The binder covers an exposed β-strand of its target, together with the loops around it. The target is the cryptic autophosphorylating protein tyrosine kinase Etk, possibly a single domain of it, and the binder is an 82-residue minibinder. All structures and binding outcomes here are computed, not measured.

Target sequence: MGKIIALHSYKGGTGKTLLSVNLAATYVRRGKNICLLDLDFRAPSLHAVFKTNDAEYWLNDYLNGVCEIDKVLTDVAEKHGRSGRFLVGLANPATEAIREMSAKDRKWEMRALGRLLSLKTALLNNMHLDSVIFDTSPGLQYSSINAIVSADIILVVTSLDISDIQEPEG

Starting binder: SDDDENILILEFYDEDGDLVMTVIINFKTGDVDVKFSYVPAPEIKVTLIIKDADGNVLRKLPATIFNLGNGEVVVAIRKVDQ

This is the structural model for those sequences.
Amino acid sequence: MGKIIALHSYKGGTGKTLLSVNLAATYVRRGKNICLLDLDFRAPSLHAVFKTNDAEYWLNDYLNGVCEIDKVLTDVAEKHGRSGRFLVGLANPATEAIREMSAKDRKWEMRALGRLLSLKTALLNNMHLDSVIFDTSPGLQYSSINAIVSADIILVVTSLDISDIQEPEG
Amino acid sequence: SDDDENILILEFYDEDGDLVMTVIINFKTGDVDVKFSYVPAPEIKVTLIIKDADGNVLRKLPATIFNLGNGEVVVAIRKVDQ
């Protein structure tokens, strides 16, 4: 049974996106069918990794109810060998799209949660994917909370700093 | 205490019952405080205990902490899938 995996961090710049791409690529090399979704609508990054800004439909459009998820996905797998599918869904990097997503209210976020929860059936059951990876926005925005709530496994990337290891004075 | 209902406390205990890491989340302010009680081994199985501000245990979940050795730690939390 397939799993929804959310990669999350409390702050930007933690290498979370590189980890999400490498995790997905490793599974695909092993013949698994993987979907990787960029859910960081305030600082989209996967478009730069896969070098495309010309997607016809963005995850923004899916969450806004403009289209279904199949319109968003592009298979980026190497076409040789016995690799599985590597489906990618991108957040729209245009300045106007980032502003629009940053301005969404709580009511919209609740509807978006419903759309994210629907991805489990659509991607795992109907499209027969082995796993879906959510590359979330950093911090505690509604969009990152929504992604975490919808996931089966949460991978949190954080920094180990010895100064964060504090003992009470005693 | 006004903000008690917006606080979650996440405690991660190793297999010997020793605290490894604490995360305090304030959903009203967005603040997250992460403290390690000791430097974890490269891979350590833990139990996550989720508490409210009053110390009531809300959830227990299995988790694994991966110390990547480059200053980053990955915490894999499995929500129950039976």

In the starting model, binder strand 6 and its flanking loops pair with the target through backbone hydrogen bonds, from Asp152 to Leu160. Binder strands 2 and 3 lay side chains against target Tyr10, Leu140, Leu160 and Ile165. Every mutation is in the binder, and each mutant is built from and compared with the reference, the best design so far.

## Mutant 1: V34M

Val34, on binder strand 3, rests against target Tyr10. The predicted affinity of V34M, set against the reference, comes out about even, so valine stays. Methionine keeps that contact and also reaches target Thr158, a gain perhaps offset by the cost of ordering a flexible side chain.

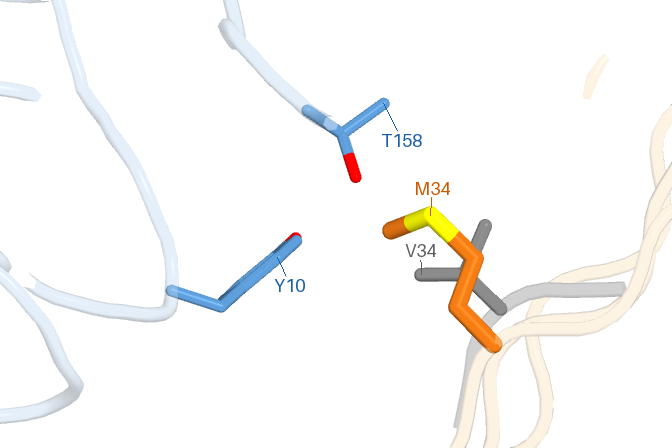
V34M beside target Tyr10 and Thr158, with the old side chain gray, the new one orange and target residues blue. These views use one predicted model apiece and draw its polar contacts as dashes; only those that persist from model to model count as bonds in the text.

## Mutant 2: G71T

Gly71, in the binder loop before strand 6, forms a backbone hydrogen bond with target Leu160. The prediction classes G71T as strongly affinity-reducing, and it is dropped. The mutant cannot be placed reliably on the target. Glycine may allow a backbone shape or close approach that branched threonine cannot match.

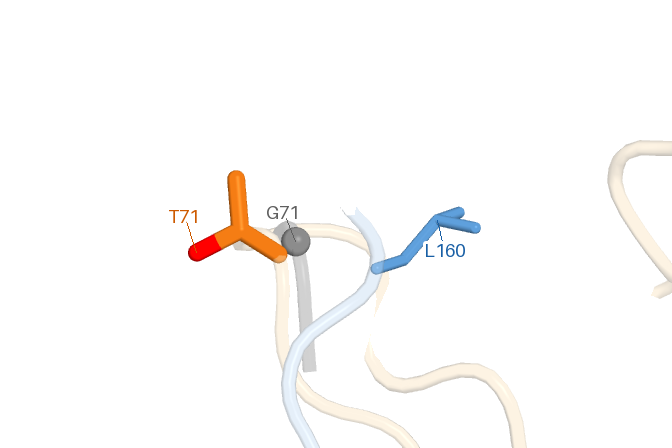
G71T beside target Leu160.

## Mutant 3: V32M and F36I

On binder strand 3, Val32 touches target Tyr10, while Phe36 lies against target Leu160 and Ile165. According to the model, V32M with F36I likely diminishes binding, so the reference stands. No dependable pose emerges. Isoleucine may cover less surface than the ring, but either mutation could be responsible.

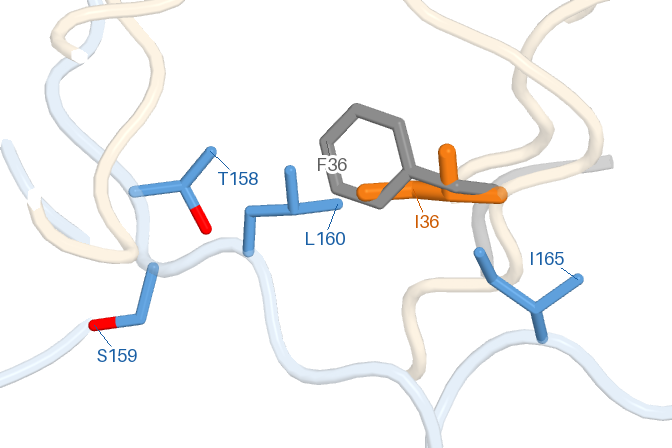
F36I, laid onto the reference pose, near target Thr158, Leu160 and Ile165.

## Mutant 4: Y38V and G71F

Binder loop residue Tyr38 only grazes target Ile165, and Gly71 bonds to the backbone of target Leu160. With Y38V and G71F, predicted affinity is sharply down, and neither is kept. The bound arrangement is uncertain. As with G71T, position 71 may not tolerate a side chain, though Y38V could contribute.

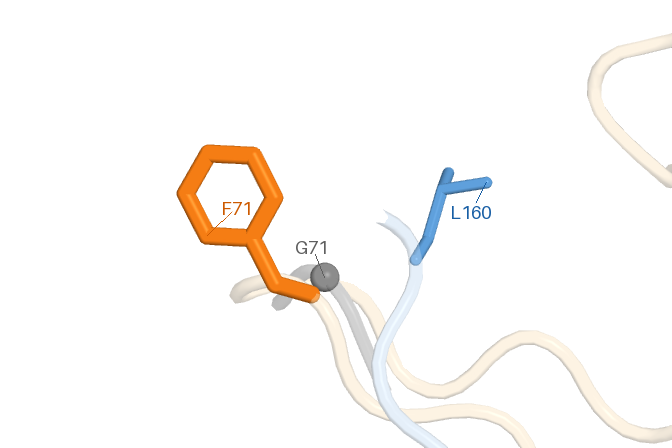
G71F beside target Leu160.

## Mutant 5: F36S and I77S

Binder Phe36 covers target Leu160 and Ile165, while Ile77, on strand 6, pairs with the backbone of target Ile154. In computed affinity, the F36S and I77S mutant finishes far behind the reference and is set aside. It has no trustworthy pose. Serine offers little hydrophobic surface and favors strands less, which could matter at either site.

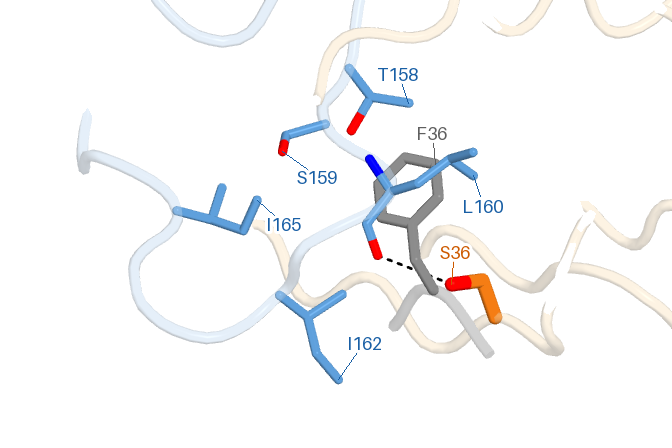
F36S near target Thr158, Leu160, Ile162 and Ile165.

## Mutant 6: V73W

Val73, on binder strand 6, meets target Thr158 through both backbone hydrogen bonding and side-chain packing. V73W is classed as strongly affinity-reducing in the prediction, so valine remains. The model settles on no clear complex. A compact, β-branched residue suits a paired strand, and tryptophan is plausibly too bulky here.

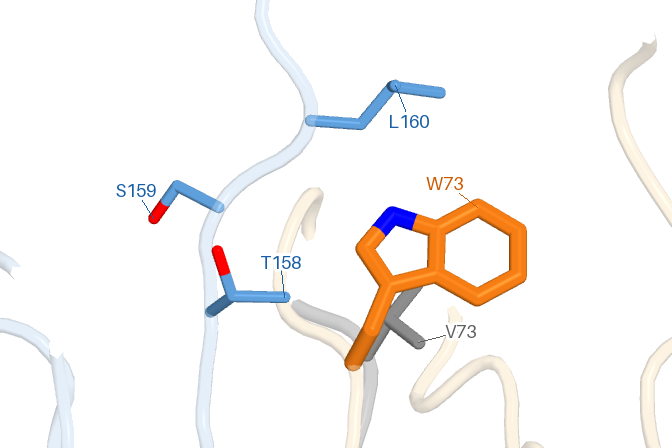
V73W near target Thr158, Ser159 and Leu160.

## Mutant 7: K79N

Lys79, in the binder loop after strand 6, hydrogen bonds to the backbone of target Ile148, Val149 and Ala151. It also touches target Ala151 and Ile154, and pairs its own backbone with that of Asp152. The model suggests that K79N enhances binding, and it becomes the reference.

Asn79 keeps the bonds to target Ala151 and Asp152 and now rests against Asp152. A shorter side chain may be cheaper to hold in place, but the contacts alone do not explain the gain.

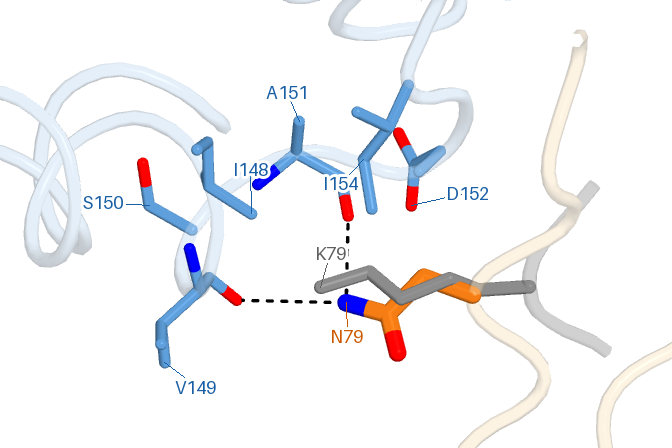
K79N among target Ile148, Val149, Ala151, Asp152 and Ile154.

## Mutant 8: V32I and A76I

Binder Val32 now touches target Tyr10 and Leu140, and Ala76, on strand 6, brushes target Ile154 and Leu155. V32I with A76I sends predicted affinity steeply down, and both are discarded. No reliable pose is found. Each mutation adds bulk, so crowding at either position is possible.

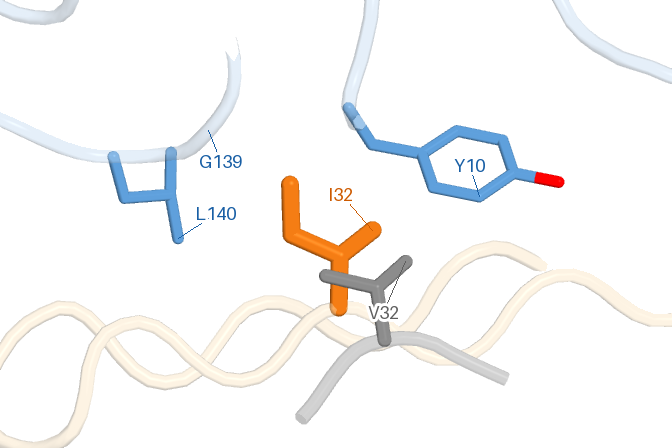
V32I near target Tyr10, Gly139 and Leu140.

## Mutant 9: V74W

Val74, on binder strand 6, sits against target Leu155. The modelled affinity of V74W falls far behind that of the reference, which is retained. The binder's placement becomes uncertain. Side chains alternate along a strand, so this result and V73W suggest limited room on both faces of the sheet here.

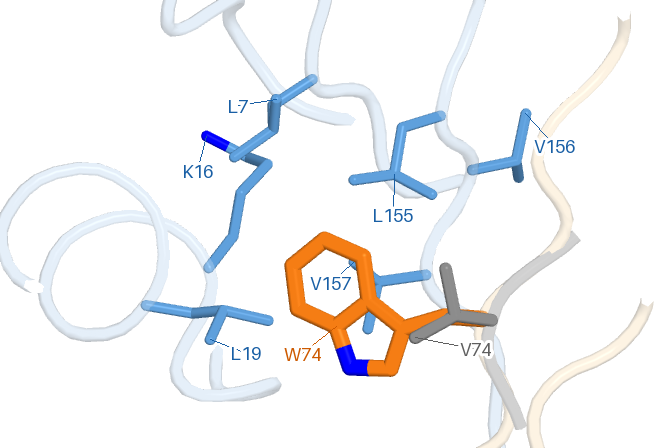
V74W near target Leu7, Lys16, Leu19, Leu155 and Val157.

## Mutant 10: L10E

Leu10, on binder strand 1, makes only glancing contact with target Tyr10, which happens to share its number. The prediction classes L10E as strongly affinity-enhancing, and it joins K79N in the reference. Binder Glu10 hydrogen bonds to the tyrosine. A carboxylate can accept a bond from a phenolic hydroxyl, so the gain probably comes from turning a marginal contact into a specific one.

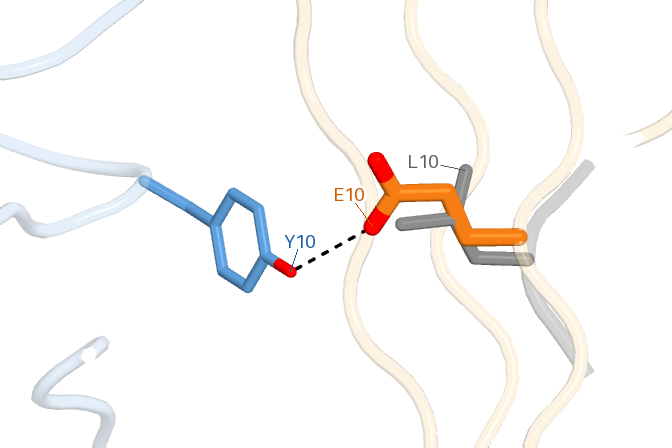
L10E beside target Tyr10.

## Mutant 11: I25Q and I77K

Ile25, on binder strand 2, leans on target Leu140, and binder Ile77 pairs with the backbone of target Ile154. By the model's account, I25Q with I77K likely enhances binding, and both are carried forward.

Gln25 now touches target Tyr10, while Lys77 keeps the backbone bond and adds packing against target Ile154. Hydrogen bonds also appear from the binder's Val32 backbone to target Lys11, and from binder Asn79 to the target's Ile148 backbone. Long polar side chains can pack through their methylene groups, which may help, but the credit cannot be divided between the mutations.

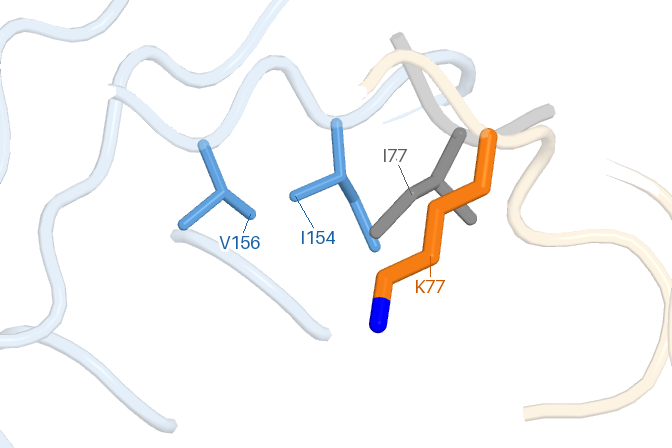
I77K near target Ile154 and Val156.

## Mutant 12: V23A

Val23, on binder strand 2, contacts target Tyr10. For V23A, predicted affinity is essentially flat, and the reference is unchanged. Alanine still reaches the tyrosine, binder Met21 now touches it too, and binder Gln82 hydrogen bonds to target Asp152. Valine's extra bulk seems dispensable.

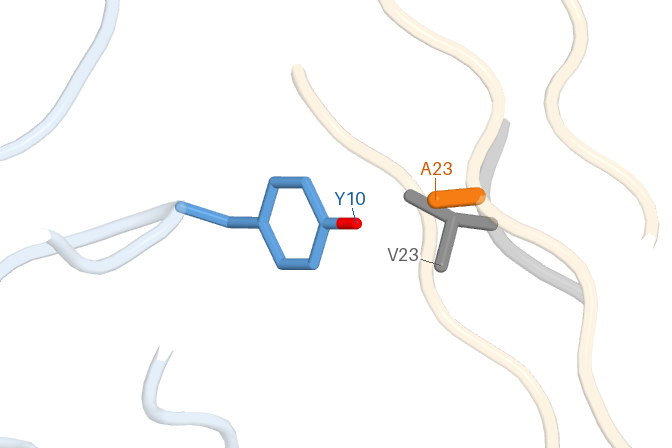
V23A beside target Tyr10.

## Mutant 13: V73N

Binder Val73 pairs with the backbone of target Thr158 and, in this reference, nestles against both Thr158 and Leu160. The expected affinity of V73N trails the reference by a wide margin, so it is dropped. No convincing pose results. Asparagine is near valine in size but polar and a poorer strand former. Taken with V73W, this suggests that the site needs a residue both compact and nonpolar.

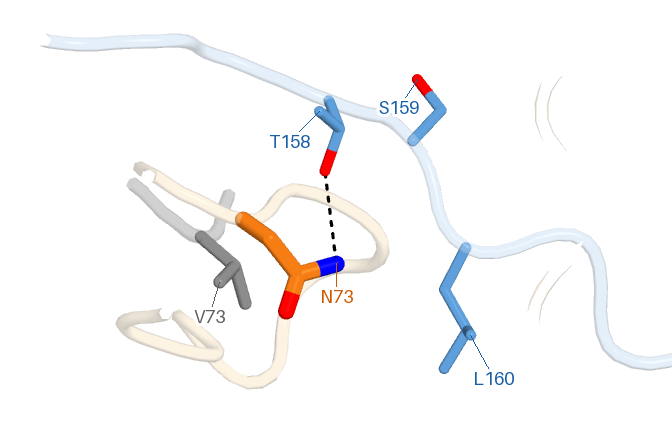
V73N near target Thr158, Ser159 and Leu160.

## Mutant 14: E10Y and S37Q

Binder Glu10 hydrogen bonds to target Tyr10, and binder loop residue Ser37 skims target Ile165. E10Y with S37Q is predicted to be strongly affinity-reducing, and neither is kept. The complex cannot be modelled with confidence. Given L10E, losing the glutamate is the likelier cause, although S37Q is not tested alone.

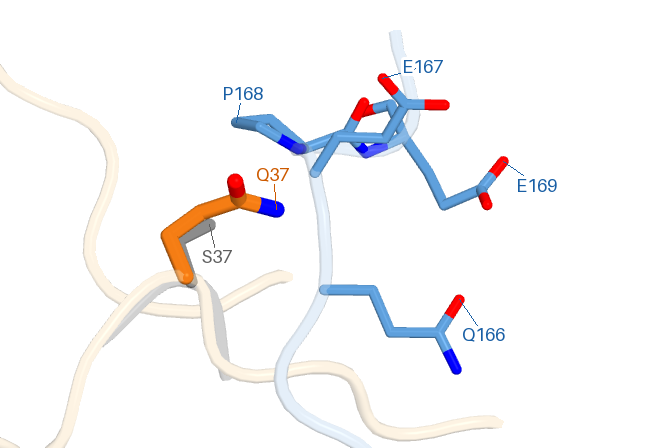
S37Q, laid onto the reference pose, near target Gln166, Glu167, Pro168 and Glu169.

## Mutant 15: V23A and V75I

Binder Val23 touches target Tyr10, and Val75, on strand 6, pairs with the backbone of target Val156. The model indicates that V23A with V75I likely enhances binding, making this the new reference.

Ala23 holds its contact, and Ile75 adds side-chain packing on target Val156 to its backbone bond, although the bond from binder Val32 to target Lys11 is lost. Because V23A alone is about neutral on the same background, isoleucine's extra carbon probably supplies the gain.

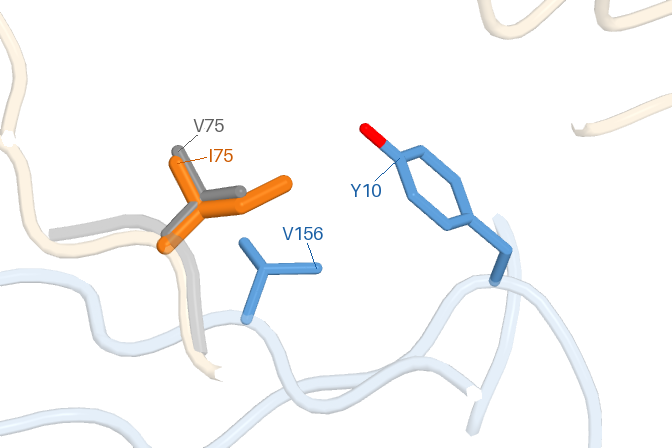
V75I near target Tyr10 and Val156.

## Mutant 16: F36I

Binder Phe36 now spans target Thr158, Leu160 and Ile165. With F36I alone, predicted affinity is down, so phenylalanine stays. Ile36 reaches only Leu160, and new contacts from binder Met21 to target Tyr10 and binder Val73 to target Leu160 apparently do not compensate. The ring's breadth seems to matter, consistent with the earlier mutants carrying F36I or F36S.

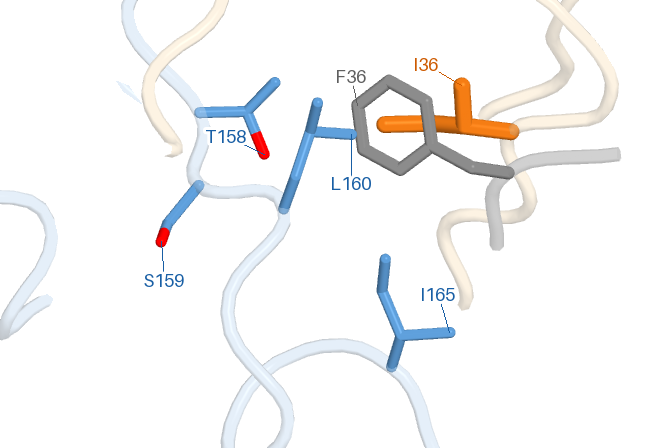
F36I near target Thr158, Leu160 and Ile165.

## The resulting design

The best design overall is mutant 15, which carries L10E, V23A, I25Q, V75I, I77K and K79N. It is predicted to bind far better than the starting binder, and its interface is modelled with confidence.

Final binder: SDDDENILIEEFYDEDGDLVMTAIQNFKTGDVDVKFSYVPAPEIKVTLIIKDADGNVLRKLPATIFNLGNGEVVIAKRNVDQ

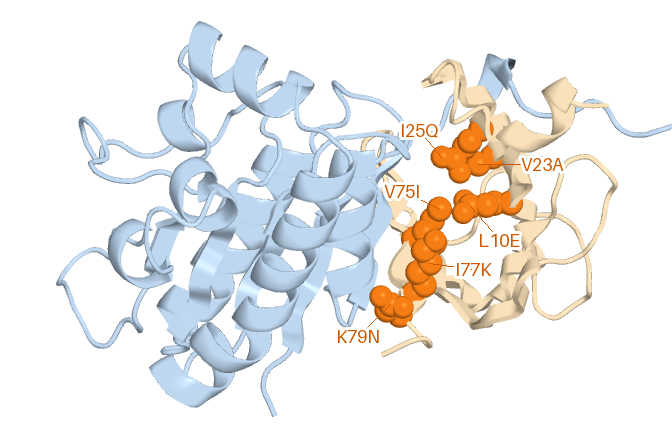
The whole final complex, with the target pale blue, the binder pale orange and side chains that differ from the start as orange spheres.

## What this target wants

The predictions favor a binder whose backbone pairs with the target from Asp152 to Leu160, using binder positions 71, 73, 75, 77 and 79. Along that stretch they prefer glycine at 71, valine at 73 and 74, isoleucine at 75 to reach target Val156, and asparagine at 79 to bond with the target's backbone.

Beside this pairing, they favor a hydrogen-bond acceptor, glutamate, at binder position 10 facing target Tyr10, and a broad aromatic ring at 36 over target Thr158, Leu160 and Ile165. Binder Gln25 and Lys77 are favored as a pair. Positions 23 and 34 also touch target Tyr10 but are more forgiving, accepting alanine and methionine respectively.

The predictions argue against adding a side chain at binder position 71, placing tryptophan at 73 or 74, putting asparagine at 73, or shrinking the ring at 36. On the weaker evidence of paired mutations, they also disfavor enlarging positions 32 and 76.